Mutating a minibinder against an AraC family regulator from Delftia

The target is an AraC family transcriptional regulator from Delftia, possibly just one domain of it. The site is mostly helical, with leucine, methionine and phenylalanine side chains flanked by arginines and glutamates.

Target sequence: MECHAPTARVEALRPVYRPVLERMAAEFARPLSIARLARMIHRTPLQFLREFSQLLGMTPHAFLVETRVQAARSMMRADTHSLAGIAHDCGFSHQSHMGVAFRKTLGLTPRQYPARIRHTGKQWPMEHLRQPQPGHRA

The starting binder has 68 residues and meets the site with two helices: MSKIEEIGKILDELGKELPKAMAEILRELDEAKSEEEKKILQEAFKGVLELFKTVTSLQDAVAELENQ

The two are predicted to dock like this:
């Protein structure tokens, strides 16, 4: 009874979570309620959090934010969009929210992002997202 | 364009597309008819997921090289 239980458990979760991942990948730029996603597959929010994290190795919020950040990186490389426009198109409420998300996604554990994160931060667009005063328009 | 800039562009496009690829693999899993096909698709999903979790590290490495 105690062989590959964690691996078999994760594989059993994939079919259950398929519609959740499809929704998140297609609609990341729109508001997505974690509670609503959990109800889609008949899970409580706590069950959803645990199982999603077992399946993907990250929380539903982190996955959504990382998806949004990667879309924003692609648009920034195209170099034809304002930062406020990018934030809107990628599902952030405003430019400062996007800047916080960039810092959080790059601030994975120190083992995953060593001192190079601080070096690339000098050249990374989050210097353009700095908020000198609270409440200032983003 | 330098080769480093080309790699950076590819990584940014990849990072954008990986969530879509994961969703598409799961759709193909739903339609798979053989156990061999299902196994291949499950391994593909795991591989794409691991790449998505590490894509930022690759992007940061490229950005560091671009600063030299």
């Amino acid at each position: 009874m105690e062989c590959h239980a964690p691996t078999a458990r994760v594989e059993a979760l994939r079919p259950v979570y398929r519609p959740v991942l499809e929704r998140m990948a297609a609609e990341f730029a729109r508001p997505l309620s974690i509670a609503r996603l959990a109800r889609m597959i008949h899970r409580t929010p706590l069950q959803f959090l645990r199982e999603f994290s077992q399946l993907l190795g990250m929380t539903p919020h982190a996955f959504l934010v990382e998806t949004r950040v990667q879309a924003a990186r692609s648009m920034m490389r195209a170099d034809t969009h304002s930062l406020a426009g990018i934030a809107h198109d990628c599902g952030f409420s405003h430019q400062s929210h996007m800047g916080v998300a960039f810092r959080k996604t790059l601030g994975l554990t120190p083992r995953q992002y060593p001192a190079r994160i601080r070096h690339t931060g000098k050249q990374w667009p989050m210097e353009h997202l700095r908020q000198p005063q609270p409440g200032h328009r983003a | 364009m330098s080769k480093i800039e080309e790699i950076g562009k590819i990584l940014d496009e990849l990072g954008k597309e990986l969530p879509k690829a994961m969703a598409e693999i799961l759709r193909e899993l739903d339609e798979a008819k053989s156990e061999e096909e299902k196994k291949i698709l499950q391994e593909a999903f795991k591989g794409v997921l691991e790449l998505f979790k590490t894509v930022t590290s690759l992007q940061d490495a490229v950005a560091e090289l671009e600063n030299q």

Every structure and binding effect described here comes from computation, not measurement. Each step mutates the parent sequence, meaning the best binder so far.

Predicted affinity improves after D30E and D60W. On the binder's first helix, Glu30 keeps the salt bridge to target Arg18. On the second, Trp60 trades a salt bridge with target Arg73 for contact with the loop at Gly107 and Leu108. The binder shifts, and its Gln42 gains hydrogen bonds to target Glu11 and Arg14. Both mutations carry forward, their contributions unseparated.

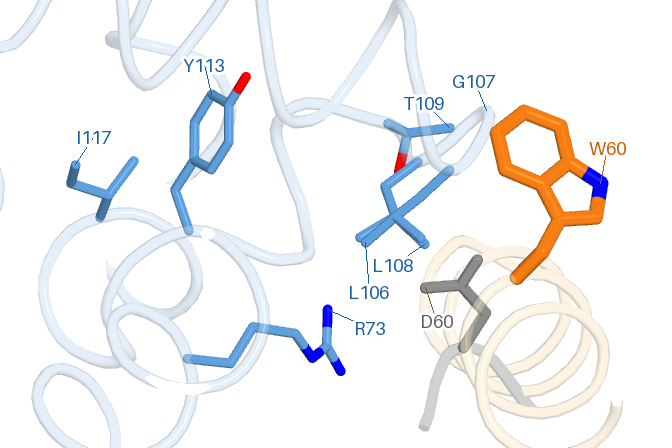
D60W near target Arg73, Gly107 and Leu108, with the old side chain gray, the new one orange and target residues blue. Dashes in these pictures mark polar contacts in a single prediction; the text follows the consensus of the predictions, so the two can differ.

The K16N and A23Y variant is predicted to bind far more weakly than the parent sequence. It cannot be placed reliably on the target. Binder Lys16 had hydrogen-bonded to target Ser74, while Ala23 sat against target Leu21 and Glu22, where a tyrosine ring may not fit.

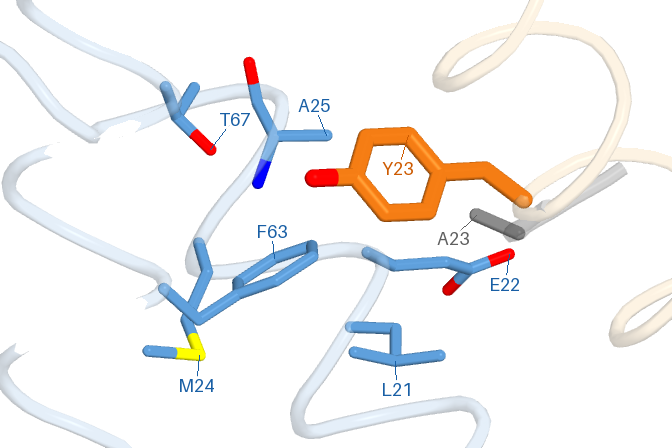
A23Y, laid onto the earlier design's pose, near target Leu21, Glu22 and Ala25.

Introduced alone, A23V tightens modelled binding. Valine touches the same target residues, Leu21 and Glu22, and its extra methyl groups probably fill the space better, although some contacts elsewhere are lost. Val23 joins the parent sequence.

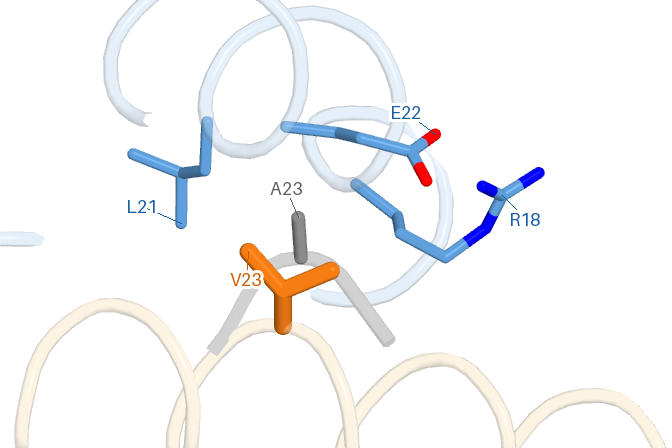
A23V beside target Arg18, Leu21 and Glu22.

Computed affinity drops sharply after Q42E and N67L. Binder Gln42 had hydrogen-bonded to target Arg14 and the backbone of Glu11; glutamate loses those bonds and puts a negative charge near Glu11. Binder Leu67 still touches target Arg116 but cannot hydrogen-bond as asparagine did. Either loss could matter.

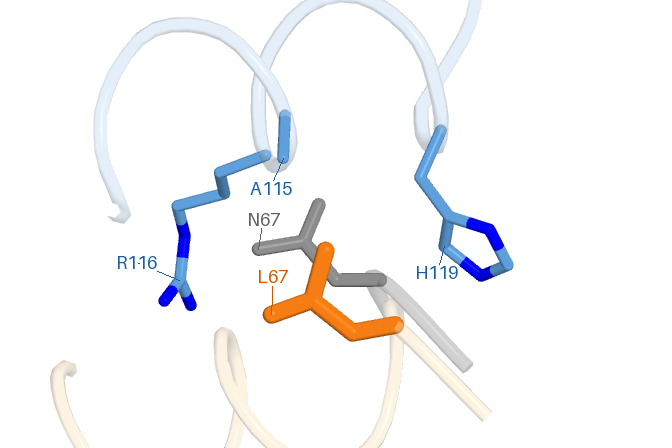
N67L near target Ala115, Arg116 and His119, with the old binder laid onto the new pose.

The L29I variant is expected to bind on par with the parent sequence. Either hydrophobic side chain rests against target Pro15. The binder moves, gaining some contacts and losing another, and Leu29 stays.

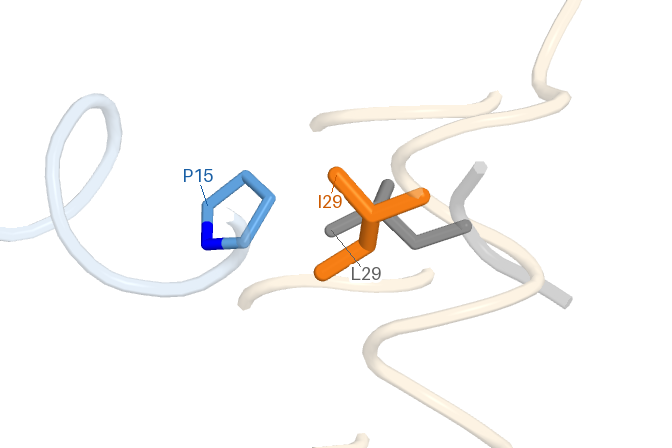
L29I beside target Pro15.

Together, S2D and V23T greatly loosen predicted binding. Binder position 2, in a loop, has no lasting target contact either way. Thr23 keeps valine's neighbors as the binder shifts, but brings a hydroxyl up to target Leu21. That may be unfavorable, though the contacts do not explain so large a drop.

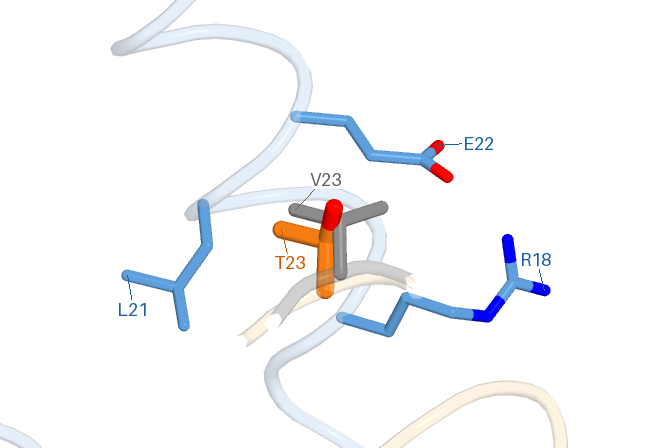
V23T beside target Arg18, Leu21 and Glu22.

Modelled affinity falls steeply after D12R and F45L. No dependable binding position emerges. Binder Asp12 had formed salt bridges with target Arg73 and Arg77 and a hydrogen bond with Tyr113, so an arginine here probably meets repulsion. Leu45 also removes the ring that lay against target Arg14 and Leu21.

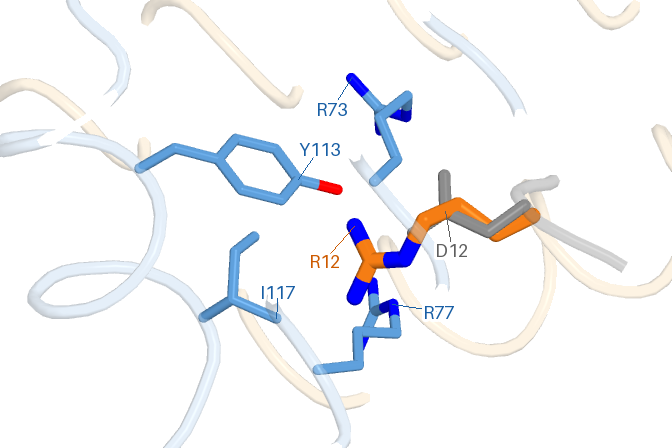
D12R, laid onto the earlier design's pose, near target Arg73, Arg77 and Tyr113.

For the S2V and Q42Y variant, computed binding is far weaker than the parent's. Its placement is again uncertain. Binder Ser2 had no regular partner, so the likelier cause is swapping the Gln42 amide, bonded to target Glu11 and Arg14, for a bulky ring. Neither mutation is tested alone.

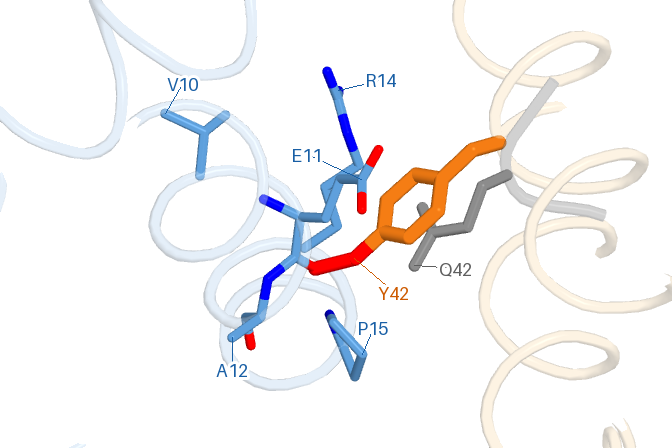
Q42Y near target Glu11, Arg14 and Pro15.

Built into the parent sequence, L49V strengthens predicted binding. The shorter side chain on the second helix still touches target Leu56. The binder resettles, bringing its Pro19 against target Phe63 and its Phe52 against target Met58, which suggests that valine lets neighboring surfaces fit better. Val49 is kept.

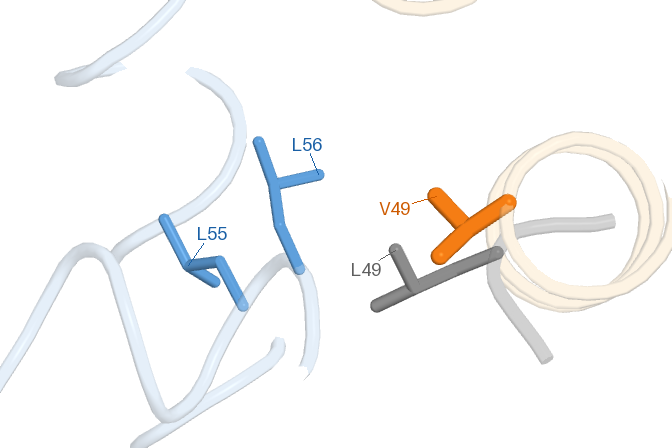
L49V beside target Leu55 and Leu56.

Expected affinity is reduced after G15A, E30Q and Q42N. Binder Ala15 makes firmer contact with target Gln70 than glycine did. However, Gln30 replaces the salt bridge to target Arg18 with a hydrogen bond, and the shorter Asn42 loses the bond to the target's Glu11 backbone. Binder Lys9, Asp12 and Pro19 also lose contacts, so the cause is unclear.

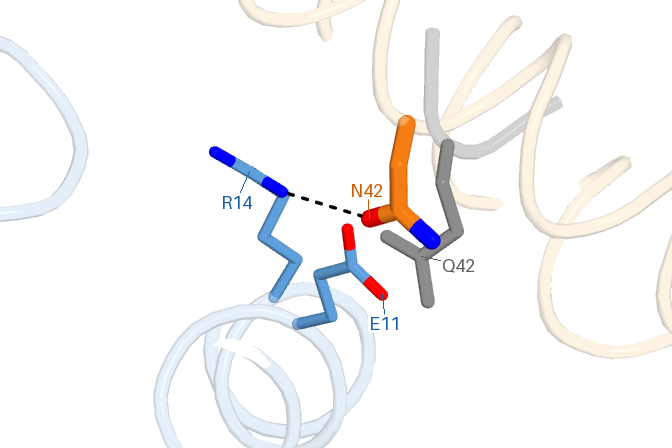
Q42N beside target Glu11 and Arg14.

The R27K, K46E and W60D variant is predicted to bind more strongly than the parent sequence. Binder Lys27 keeps the salt bridge to target Glu22 without arginine's close approach to target Arg18. Glu46 only grazes target Arg14, but removes a positive charge beside it. Asp60, the original residue, regains its salt bridge to target Arg73 and hydrogen-bonds to the Leu106 backbone. Better charge matching plausibly explains the gain, and all three carry forward.

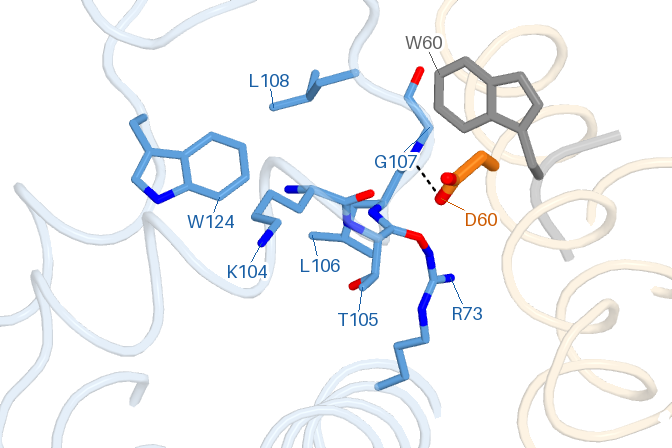
W60D near target Arg73, Thr105 and Leu106.

On its own, Q42N leaves modelled binding about the same. Asparagine loses the bond to the target's Glu11 backbone but keeps one to Arg14, which appears sufficient. This hints that G15A or E30Q caused the earlier decline, although the parent has since changed. Gln42 stays.

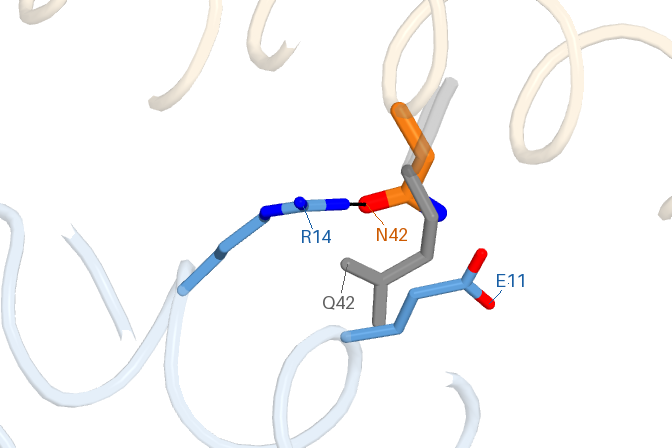
Q42N next to target Glu11 and Arg14.

Computed affinity is essentially unchanged after T56S. Binder Thr56 hydrogen-bonds to target Glu66 and touches Thr105, while serine only brushes them. Those contacts seem to contribute little, and the parent keeps threonine.

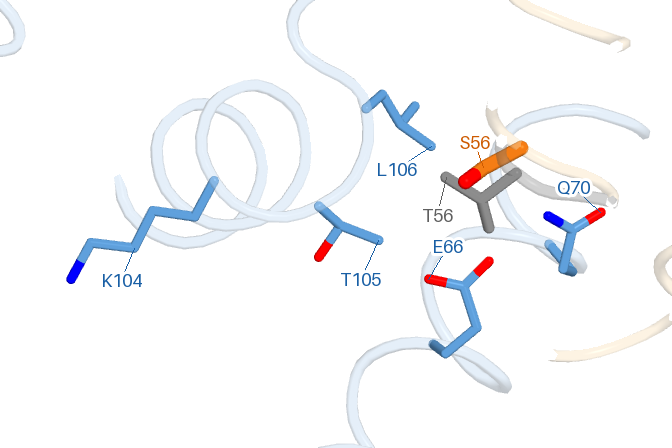
T56S near target Glu66, Gln70 and Thr105.

The M22R and F52S variant is expected to bind far more weakly than the parent. It finds no convincing position on the target. Binder Met22 had covered target Leu56 and Phe63, and binder Phe52 had covered target Met58, Phe63 and Glu66. A charge and a small polar group probably suit this largely hydrophobic patch poorly.

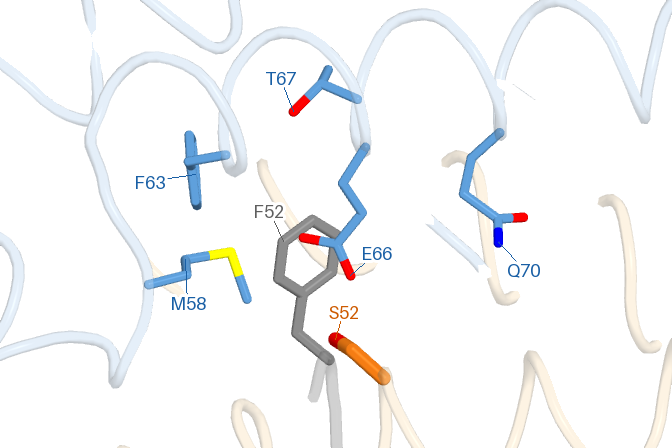
F52S near target Met58, Phe63 and Glu66.

Placed in the parent sequence, K16A roughly preserves predicted binding. Alanine gives up the hydrogen bond to target Ser74 at little apparent cost. That makes Tyr23 the likelier problem in the earlier K16N and A23Y pair, though asparagine is never tried alone. Lys16 remains.

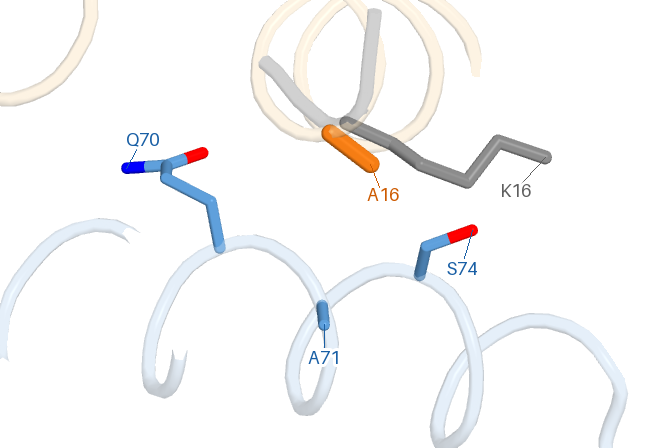
K16A near target Gln70, Ala71 and Ser74.

Modelled affinity is greatly reduced after P19N, E46D and F52L. The complex cannot be modelled with confidence. Binder Glu46 had hardly touched target Arg14, whereas Pro19 and Phe52 both lay against target Phe63. A polar residue at 19 and a smaller one at 52 may leave that ring poorly covered.

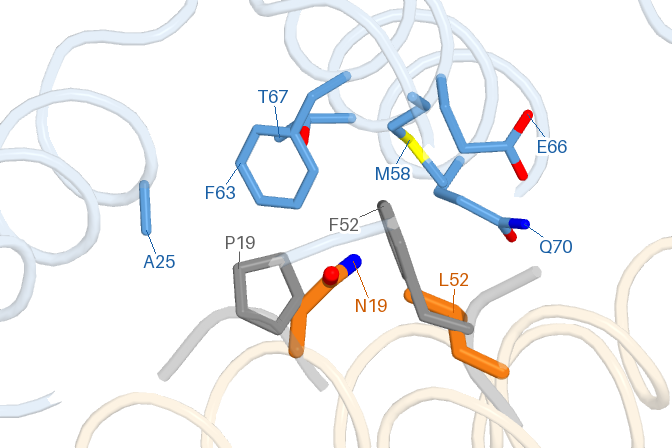
F52L and P19N near target Met58, Phe63 and Thr67.

For the K53R variant, computed binding is comparable to the parent's. Arginine keeps lysine's contact with target Met58 and also reaches Gly57. Either long, basic side chain seems to suit this loop, and Lys53 stays.

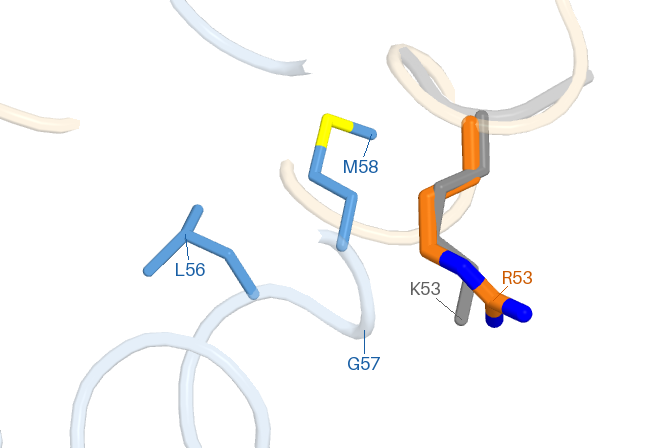
K53R beside target Leu56, Gly57 and Met58.

Together, M22A and F45L loosen predicted binding. Binder Ala22 no longer reaches target Leu56 or Phe63. Leu45 loses the ring's contacts with target Arg14, Leu21 and Leu55, and only skims Leu56. The binder shifts and finds other contacts, which apparently do not make up for the lost hydrophobic bulk.

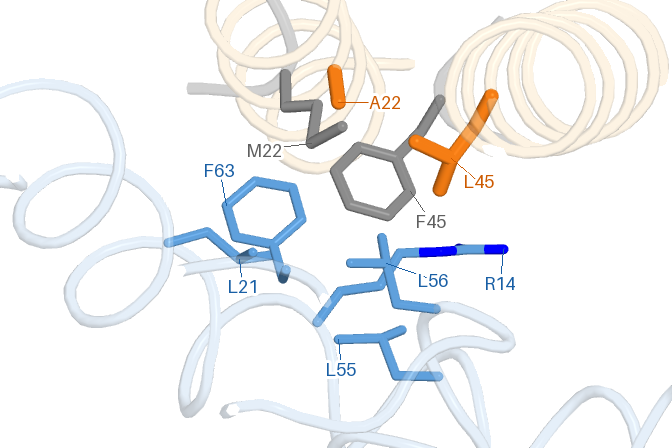
F45L and M22A near target Leu21, Leu55, Leu56 and Phe63.

The best design overall is the one produced by the R27K, K46E and W60D step. It differs from the start by A23V, R27K, D30E, K46E and L49V, has a confidently modelled interface, and is predicted to bind far better.

Final sequence: MSKIEEIGKILDELGKELPKAMVEILKELEEAKSEEEKKILQEAFEGVVELFKTVTSLQDAVAELENQ

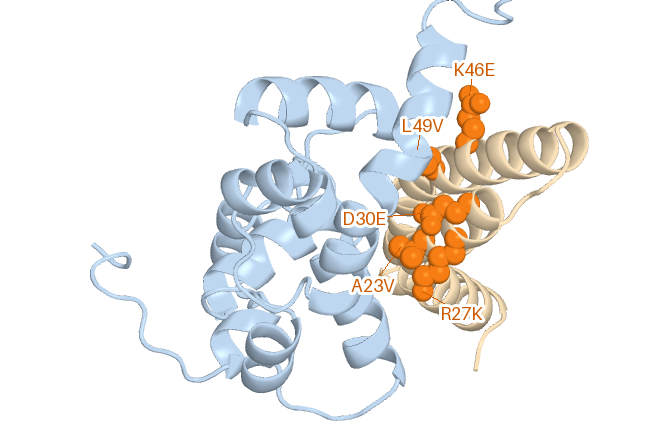
The final complex, with the target pale blue, the binder pale orange and side chains that differ from the start as orange spheres.

The predictions favor a hydrophobic center, with binder Pro19, Met22, Phe45 and Phe52 covering target Leu21, Leu55, Leu56, Met58 and Phe63. Variants that shrink these or make them polar all fare worse, though each carries multiple mutations. The clearest individual gains come from valine at binder positions 23 and 49, one larger than the original residue and one smaller.

Around that center, the predictions favor complementary charges: binder Asp12 and Asp60 facing the target's Arg73 and Arg77 region, binder Glu30 facing target Arg18, and binder Lys27 facing target Glu22. Position 42 suits a neutral amide that can hydrogen-bond to target Arg14, while positions 16, 29, 53 and 56 allow some latitude. On the evidence of combined mutations, they point away from a positive charge at binder position 12, an acid or a large ring at 42, and a bulky or polar side chain at 23.